The target was a polymerase nucleotidyl transferase domain-containing protein from unclassified Betaproteobacteria, possibly a single domain of it.

Target sequence: MATDIVPIIAKMVRRIVRSCSPEKVILFGSHATGRADSDSDVDLLVVMKAVKSKARQEVALRMALRDFAIPKDIVVTTAEEFEWRKNVAGTIERPADRYGQVLYEKG

Starting nanobody, numbered sequentially along the chain: QVQLVESGGGLVQPGGSLRLSCAASRSLSSFWSMGWYRQAPGKERESVASHYFDGSTSYADSVKGRFTISRDNAKNTVYLQMNSLKPEDTAVYYCTTLDKSTFQRSWGQGTQVTVSS

Modelled complex:
Amino acid sequence: MATDIVPIIAKMVRRIVRSCSPEKVILFGSHATGRADSDSDVDLLVVMKAVKSKARQEVALRMALRDFAIPKDIVVTTAEEFEWRKNVAGTIERPADRYGQVLYEKG
Amino acid sequence: QVQLVESGGGLVQPGGSLRLSCAASRSLSSFWSMGWYRQAPGKERESVASHYFDGSTSYADSVKGRFTISRDNAKNTVYLQMNSLKPEDTAVYYCTTLDKSTFQRSWGQGTQVTVSS
Repeated sequence: MATDIVPIIAKMVRRIVRSCSPEKVILFGSHATGRADSDSDVDLLVVMKAVKSKARQEVALRMALRDFAIPKDIVVTTAEEFEWRKNVAGTIERPADRYGQVLYEKG
Repeated sequence: QVQLVESGGGLVQPGGSLRLSCAASRSLSSFWSMGWYRQAPGKERESVASHYFDGSTSYADSVKGRFTISRDNAKNTVYLQMNSLKPEDTAVYYCTTLDKSTFQRSWGQGTQVTVSS
């Protein structure tokens, strides 16, 4: 059994929340479905009310989390985009909505 | 695998108060988060209040200042104190938990809250 990932995910989520005040942070992928192994990425979808540049926000979050020594993938979306993309095949938002776990939700 | 039993719903006049309870079949320390969602007729289920494993809380803007989430670890119970209730708060309220080790979410059966004169 590898290192317990839960405390690491908790610290990451708290830092994301302090960093950008998201509406929601969703864990998706294998960790959300219980199929993760020690090499699996921690996949987080960060849903923000508004953002000037998703790419710049993603870079900022990756930099803020770089000291965590685990494989991770951080994707930013907006609340408006999440609402329609969750119904579109091929998006990240659809599996995140259907099979993800909401780790943090503002209101 | 986790059983959640809600109680405390009912009919109340505007301006009134209710306290919802949710008894869990497992220690509250086993949960990443515990909270309350609500669903009004014809609307999507929405988050109301959450209590995270680290003691932090969050609230929907529509209830901030009026609702308070709390817990009693000895009783494995989570509470939602609802004050200054409005007709807009009318909904079925669901207790929910997220397992700390599997991230599996569990839901209670719901308790009806009706705010009307």

Binding was never measured; all structures and outcomes here are computational predictions.

In the first step, the binder with F53L+D54G+T102I was predicted to bind less avidly than the starting design, which remained the reference. The mutations removed an aromatic ring and a negative charge from CDR2 and a hydroxyl from CDR3. Neither design had a reliable placement on the target, so no contact could explain the difference.

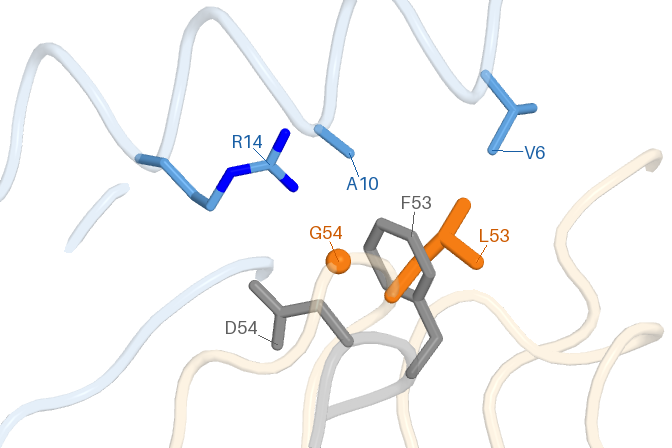
F53L and D54G near target V6, A10 and R14, with old side chains in gray, new ones in orange and target residues in blue. These views use one predicted model apiece and draw its polar contacts as dashes; only those that persist from model to model count as bonds in the text.

K100F: no predicted change in binding. Replacing this CDR3 lysine put a phenyl ring against V6 in a target helix, whereas the reference had no settled pose. The hydrophobic pairing was chemically reasonable, but it brought no clear gain and was not carried forward.

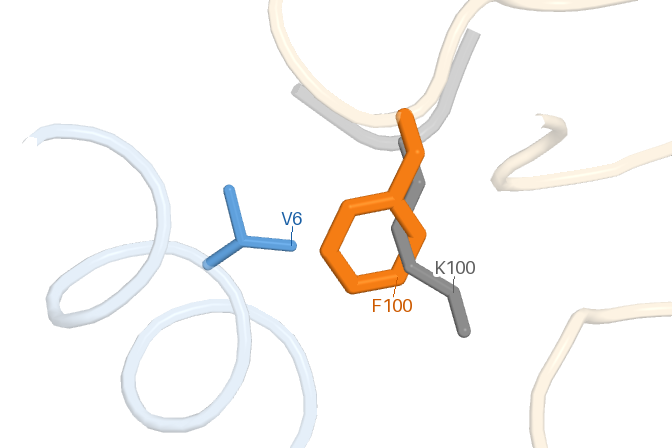
K100F with target V6.

The next step modeled R105G, which appeared to impair binding. Glycine stripped a long, positive side chain from CDR3 and allowed the backbone more freedom. Either change might have mattered, but the binder's position was uncertain both before and after.

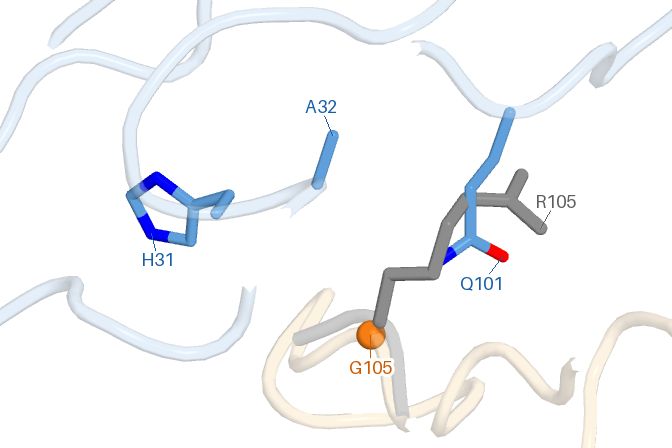
R105G near target H31, A32 and Q101, with the old binder laid onto the new pose.

Variant W32R was predicted to be affinity-lowering. It exchanged a large aromatic side chain in CDR1 for a flexible, charged one. Loss of nonpolar surface was a possible cause, though there was no dependable pose to check this against.

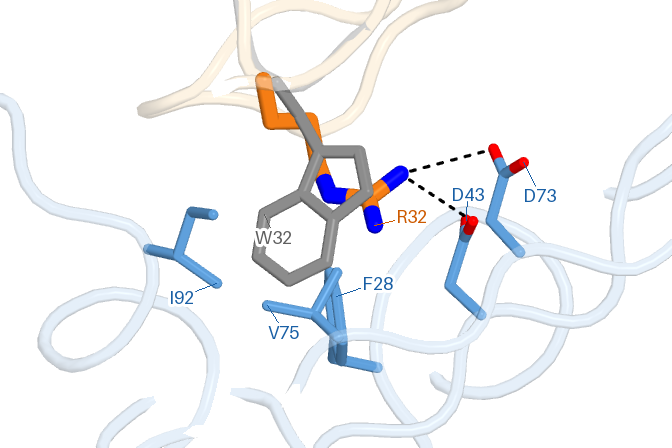
W32R near target F28, D43, D73, V75 and I92, with the old binder laid onto the new pose.

The D54R+S58W+Y59E variant was dropped, as it was expected to bind worse. Within CDR2 it reversed one charge, turned a small serine into a bulky tryptophan and replaced a ring with an acid. The complex stayed ill-defined, and the effects could not be separated.

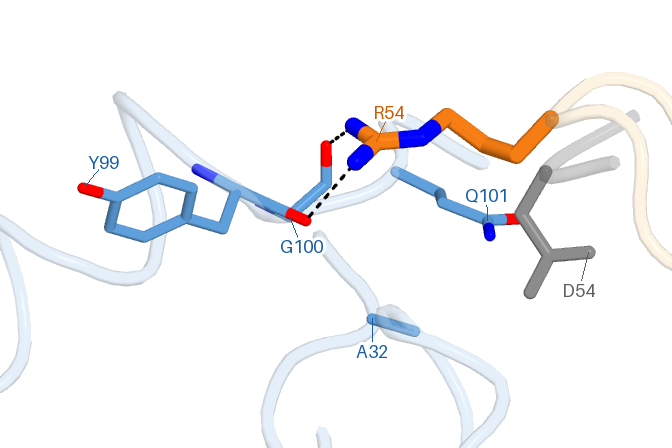
D54R near target A32, Y99, G100 and Q101, with the old binder laid onto the new pose.

The binder with Y52T was expected to bind less avidly than the reference. Threonine kept a hydroxyl at this CDR2 position but gave up the ring and its reach. That hinted at a use for the larger side chain, although neither model offered trustworthy contacts.

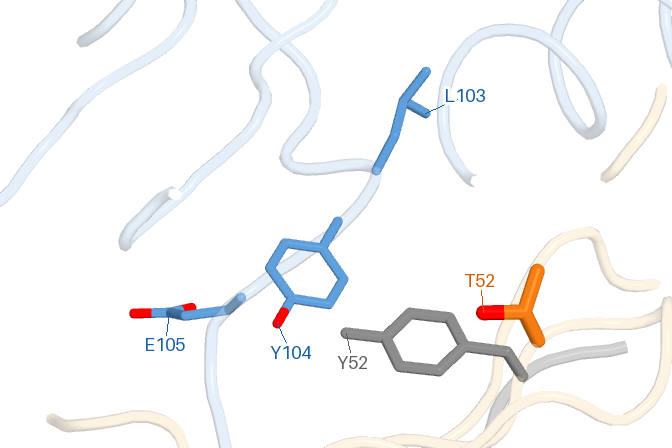
Y52T near target L103, Y104 and E105.

D54S+Y59W+F103A: a worse binder by prediction. CDR2 lost an acid and gained a larger ring, while a CDR3 phenylalanine was cut back to a methyl group. With the binder still not reliably docked, the decline had no structural explanation.

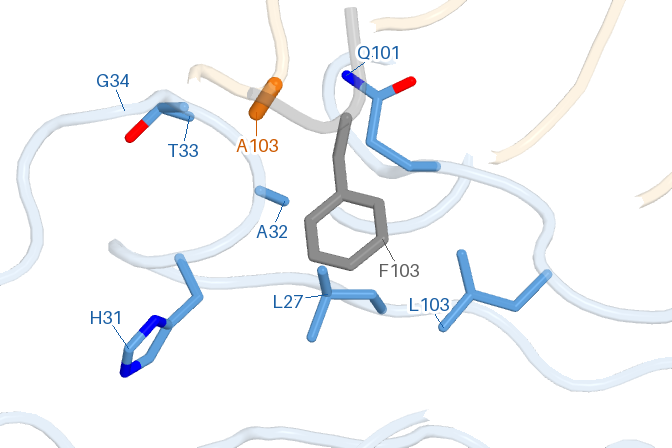
F103A near target L27, H31, A32, Q101 and L103.

Modeling W32F+F103I+Q104H suggested impaired binding. Binder positions 32 in CDR1 and 103 in CDR3 stayed hydrophobic but shrank, and the glutamine beside the latter became a histidine. No convincing pose emerged, and the starting design remained the reference.

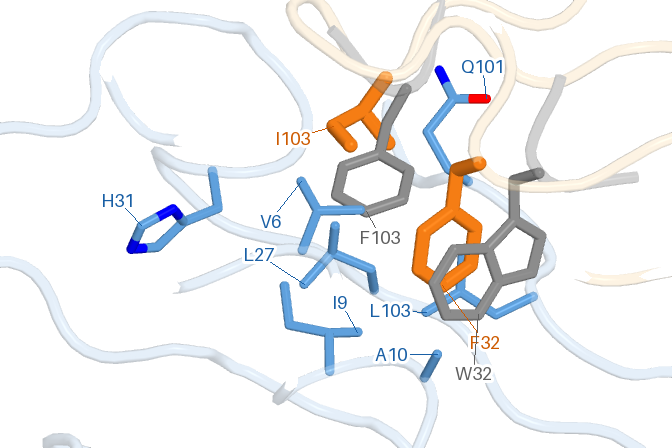
F103I and W32F near target V6, I9, A10, L27 and L103.

Variant S56Y was predicted to be strongly affinity-enhancing and became the reference. Where the serine design had lacked a reliable pose, the new CDR2 tyrosine packed against Y104 on a target strand. A ring offers much more surface than serine, and this probably helped anchor the loop. Since it was the only mutation, the large gain belonged to it.

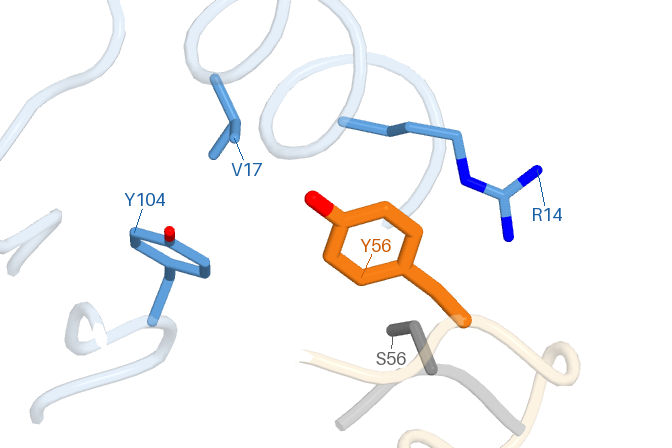
S56Y with target R14, V17 and Y104.

The F53Y+L98Q+S101G variant was a keeper, predicted to bind better, and became the reference. In CDR2, Y53 lay against target V6 and A10 just as the phenylalanine had. In CDR3, L98 had packed on target L103, while Q98 instead hydrogen-bonded to the backbone of target V102, and the binder's R105 lost its bond to that backbone. Binder position 101 made no consistent contact as either serine or glycine. A glutamine amide suits exposed strand backbone, but no one mutation could be credited.

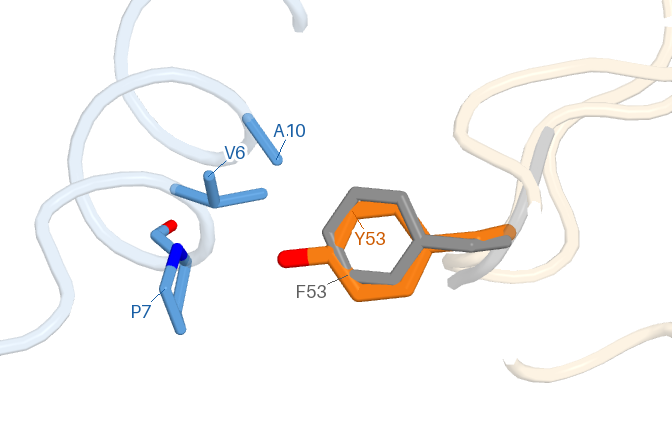
F53Y with target V6, P7 and A10.

The binder with Y52F+D54S+F103W was predicted to bind far less avidly than the reference. F52 kept the packing on target Y104 and added L103, but could not make the tyrosine's hydrogen bond to the E105 backbone. D54 had formed a salt bridge with target R14, which S54 held only through a backbone hydrogen bond. W103 retained the phenylalanine's packing on target L27, Q101 and L103, and also reached A32 and bonded to the H31 backbone.

Elsewhere, the binder's Y56 picked up target V17, but its Y37 lost a hydrogen bond to target E105, and its S47 and S58 lost theirs to the G107 backbone. The added packing evidently did not make up for the lost polar contacts, though the responsible mutation was not isolated.

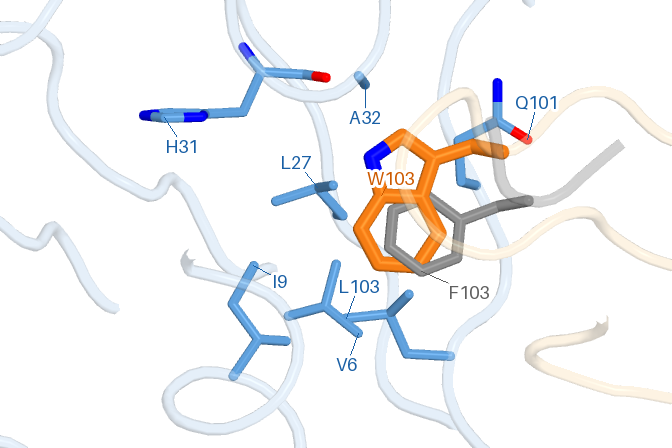
F103W with target V6, I9, L27, H31, A32, Q101 and L103.

S29D: no change in predicted binding. This CDR1 position had no lasting contact with the target as serine or as aspartate, so the new charge presumably had nothing to act on. The reference kept its serine.

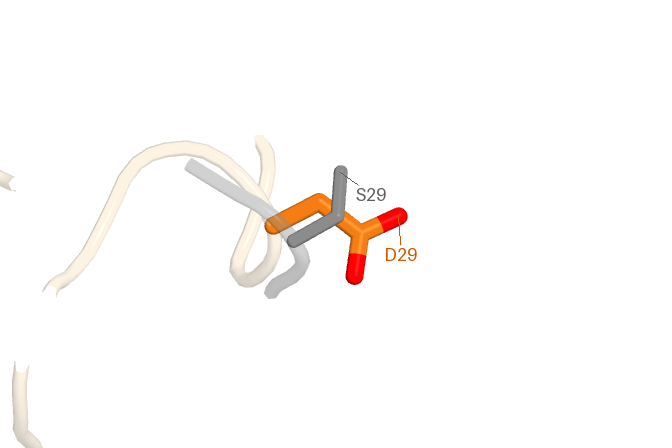
S29D, with no target residue close enough to be drawn.

When W32Y was modeled, it appeared to enhance binding, and it was carried into the reference. The CDR1 tryptophan had packed on target V6, I9, A10 and L103 and hydrogen-bonded to the L103 backbone. Tyrosine kept that bond and the packing on A10 and L103, but let go of V6 and I9. The binder's Y53 and K100 also came off V6, and its F103 came off Q101.

In exchange, CDR2 engaged more closely: S50 bonded to the backbone of target G107, S58 bonded to Y104, and Y56 packed on V17. The smaller ring may have let the binder settle toward the end of the target strand while still bridging helix and strand.

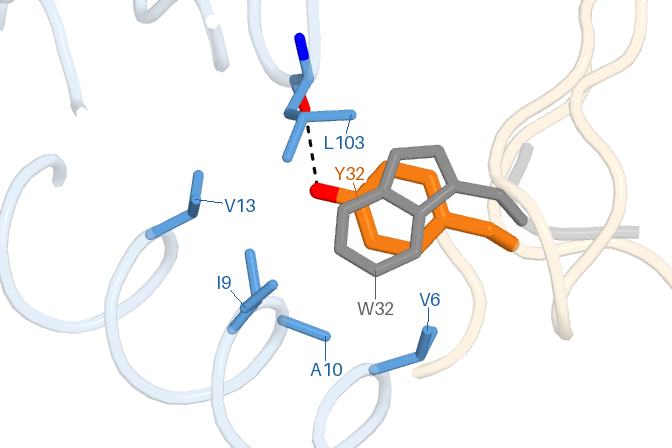
W32Y with target V6, I9, A10, V13 and L103.

Variant Y52F was predicted to be affinity-preserving and was not adopted. The CDR2 ring still packed on target Y104, and only the hydrogen bond to the E105 backbone disappeared. The hydroxyl therefore seemed dispensable here. This also pointed toward D54S or F103W as the source of the large loss with Y52F+D54S+F103W, although that variant had been built on an earlier reference.

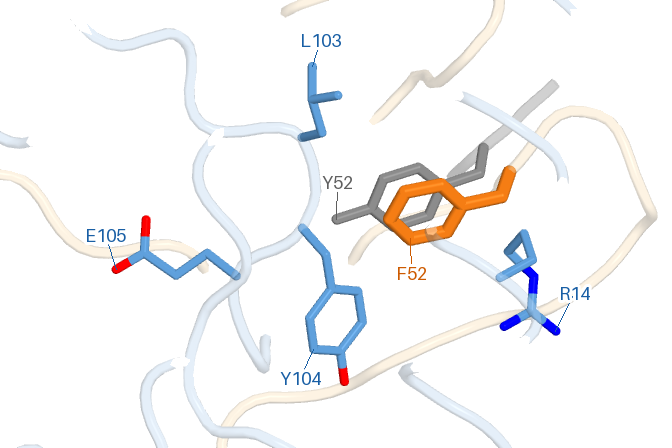
Y52F with target R14, L103, Y104 and E105.

The S58F variant was dropped, with far worse predicted binding. This CDR2 serine had hydrogen-bonded to target Y104 and to the G107 backbone. Phenylalanine could do neither, and packed on Y104 and K106 instead. The binder's F103 regained target Q101, but framework S47 lost both its packing on E105 and G107 and its bond to the G107 backbone. The bulky ring probably displaced the target's tail from the small polar residues that had held it.

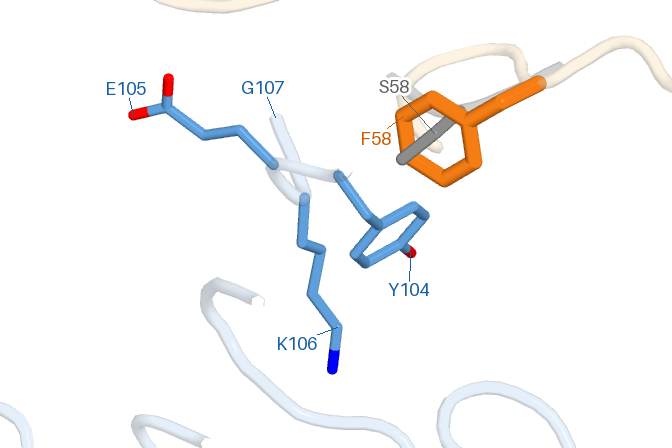
S58F with target Y104, E105, K106 and G107.

The binder with S50Y was expected to bind less avidly than the reference, and was set aside. In CDR2, the serine's hydrogen bond to the backbone of target G107 gave way to ring packing on that residue. The binder's S58 swapped its bond to target Y104 for packing there and a bond to the E105 backbone, while F103 again met Q101. Framework D61 lost its salt bridge with target K106. Extra bulk beside the tail again seemed to disturb the polar contacts, and tyrosine's hydroxyl did not stand in for serine's.

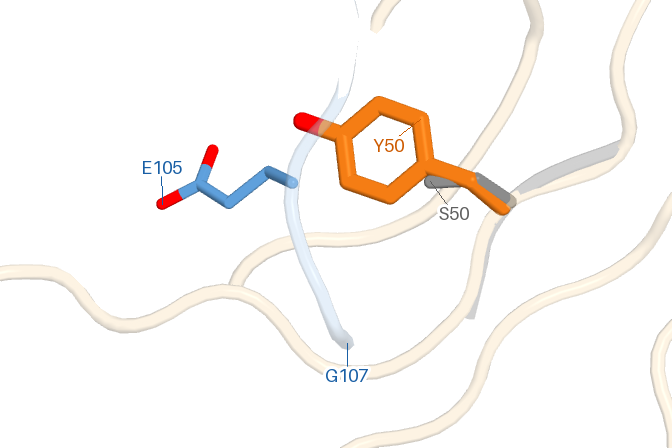
S50Y with target E105 and G107.

Y53F: a worse binder in the prediction, so the tyrosine stayed. Both rings packed on target A10, and the local contacts did not explain the result. Farther away, the binder's Y52 lost its bond to the backbone of target E105, D61 lost its salt bridge with K106, and F103 gained Q101. The hydroxyl may have influenced how CDR2 sat. The result suggested that F53Y had contributed to the earlier gain from F53Y+L98Q+S101G.

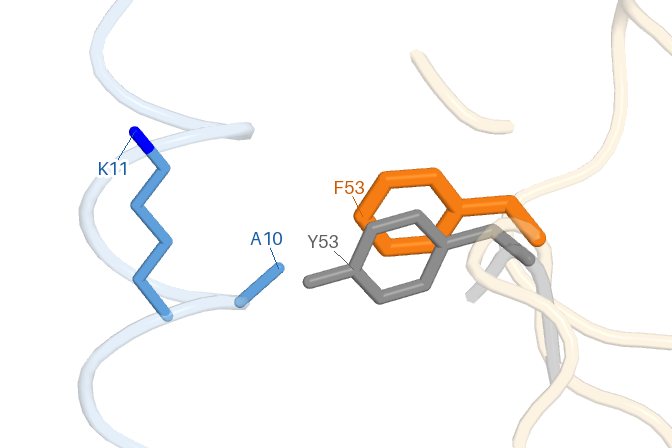
Y53F with target A10 and K11.

The model of S58P+G101N+R105K suggested impaired binding, and the reference was unchanged. Proline has no hydroxyl, and P58 only grazed target Y104, without the serine's bonds to Y104 and G107. As with S58F, the binder's S47 lost its hold on target E105 and G107, and F103 gained Q101. In CDR3, N101 merely brushed target V6, as the glycine had, and K105 failed to keep the arginine's bond to the V102 backbone. The parallel with S58F implicated position 58, but the CDR3 mutations may have shared the cost.

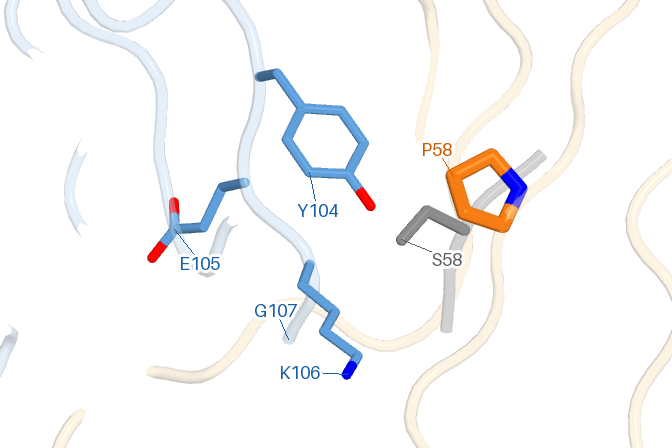
S58P with target Y104, E105, K106 and G107.

Variant Y32K was predicted to be strongly affinity-lowering and was discarded. The tyrosine had packed on target A10 and L103 and bonded to the L103 backbone; with lysine, the binder no longer had a reliable pose. A flexible, charged chain was probably a poor substitute for a ring on this nonpolar patch, in keeping with the decline seen for W32R.

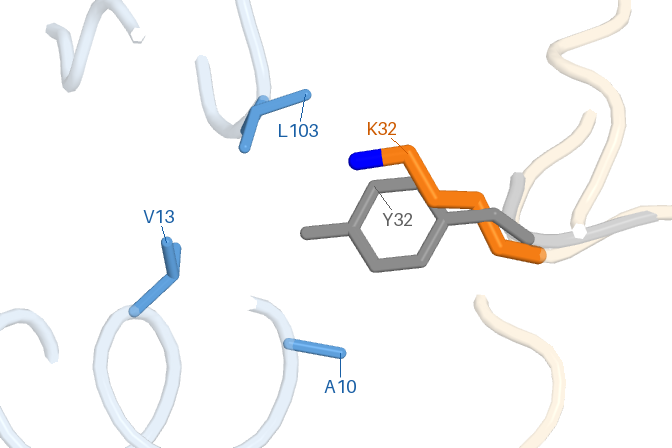
Y32K near target A10, V13 and L103, with the variant laid onto the earlier design's pose.

The best design overall carried W32Y+F53Y+S56Y+L98Q+S101G. It had a confidently modeled interface and was predicted to bind far better than the starting nanobody.

Final sequence: QVQLVESGGGLVQPGGSLRLSCAASRSLSSFYSMGWYRQAPGKERESVASHYYDGYTSYADSVKGRFTISRDNAKNTVYLQMNSLKPEDTAVYYCTTQDKGTFQRSWGQGTQVTVSS

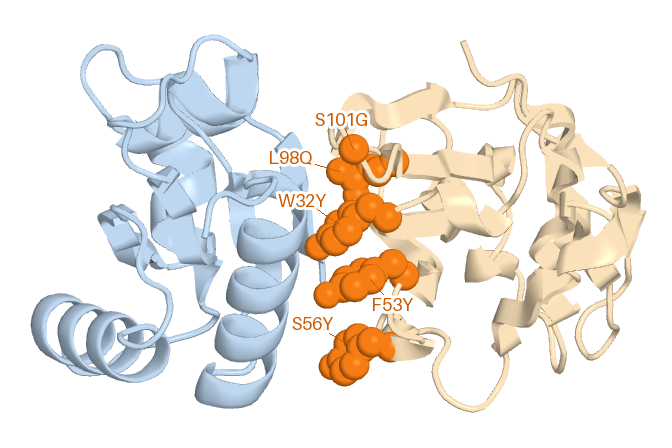
The whole final complex, with the target in pale blue, the binder in pale orange and the side chains that differ from the start as orange spheres.

Against this target, the predictions favored aromatic side chains along the helix from V6 to V17 and the neighboring strand. Tyrosine at binder position 56 gave the large single gain and ended up against target R14 and V17. At position 32, tyrosine did better than tryptophan, spanning target A10 and L103 and bonding to the strand backbone. Position 53, on A10, also preferred tyrosine, whereas position 52, on Y104, accepted either tyrosine or phenylalanine. The binder's F103 covered target V6, I9, L27 and L103, though it was never varied alone.

The target's tail, which ends the sequence shown and might differ in a longer protein, favored small hydrogen-bonding partners. Serines at binder positions 47, 50 and 58 all held the G107 backbone, and framework Y37 bonded to target E105. Binder D54 and D61 formed salt bridges with target R14 and K106, while Q98 and R105 bonded to the V102 backbone. These pairings looked worth preserving, although most were not tested individually. The binder's K64 sat near the like charge of target K106, a possible liability that went untested.

The predictions argued against a positive charge at binder position 32, a large ring at 50 or 58, and removal of the hydroxyl at 53. They also gave no reason to add packing for its own sake, since new ring contacts that came at the expense of the polar network around the tail went with weaker modeled binding.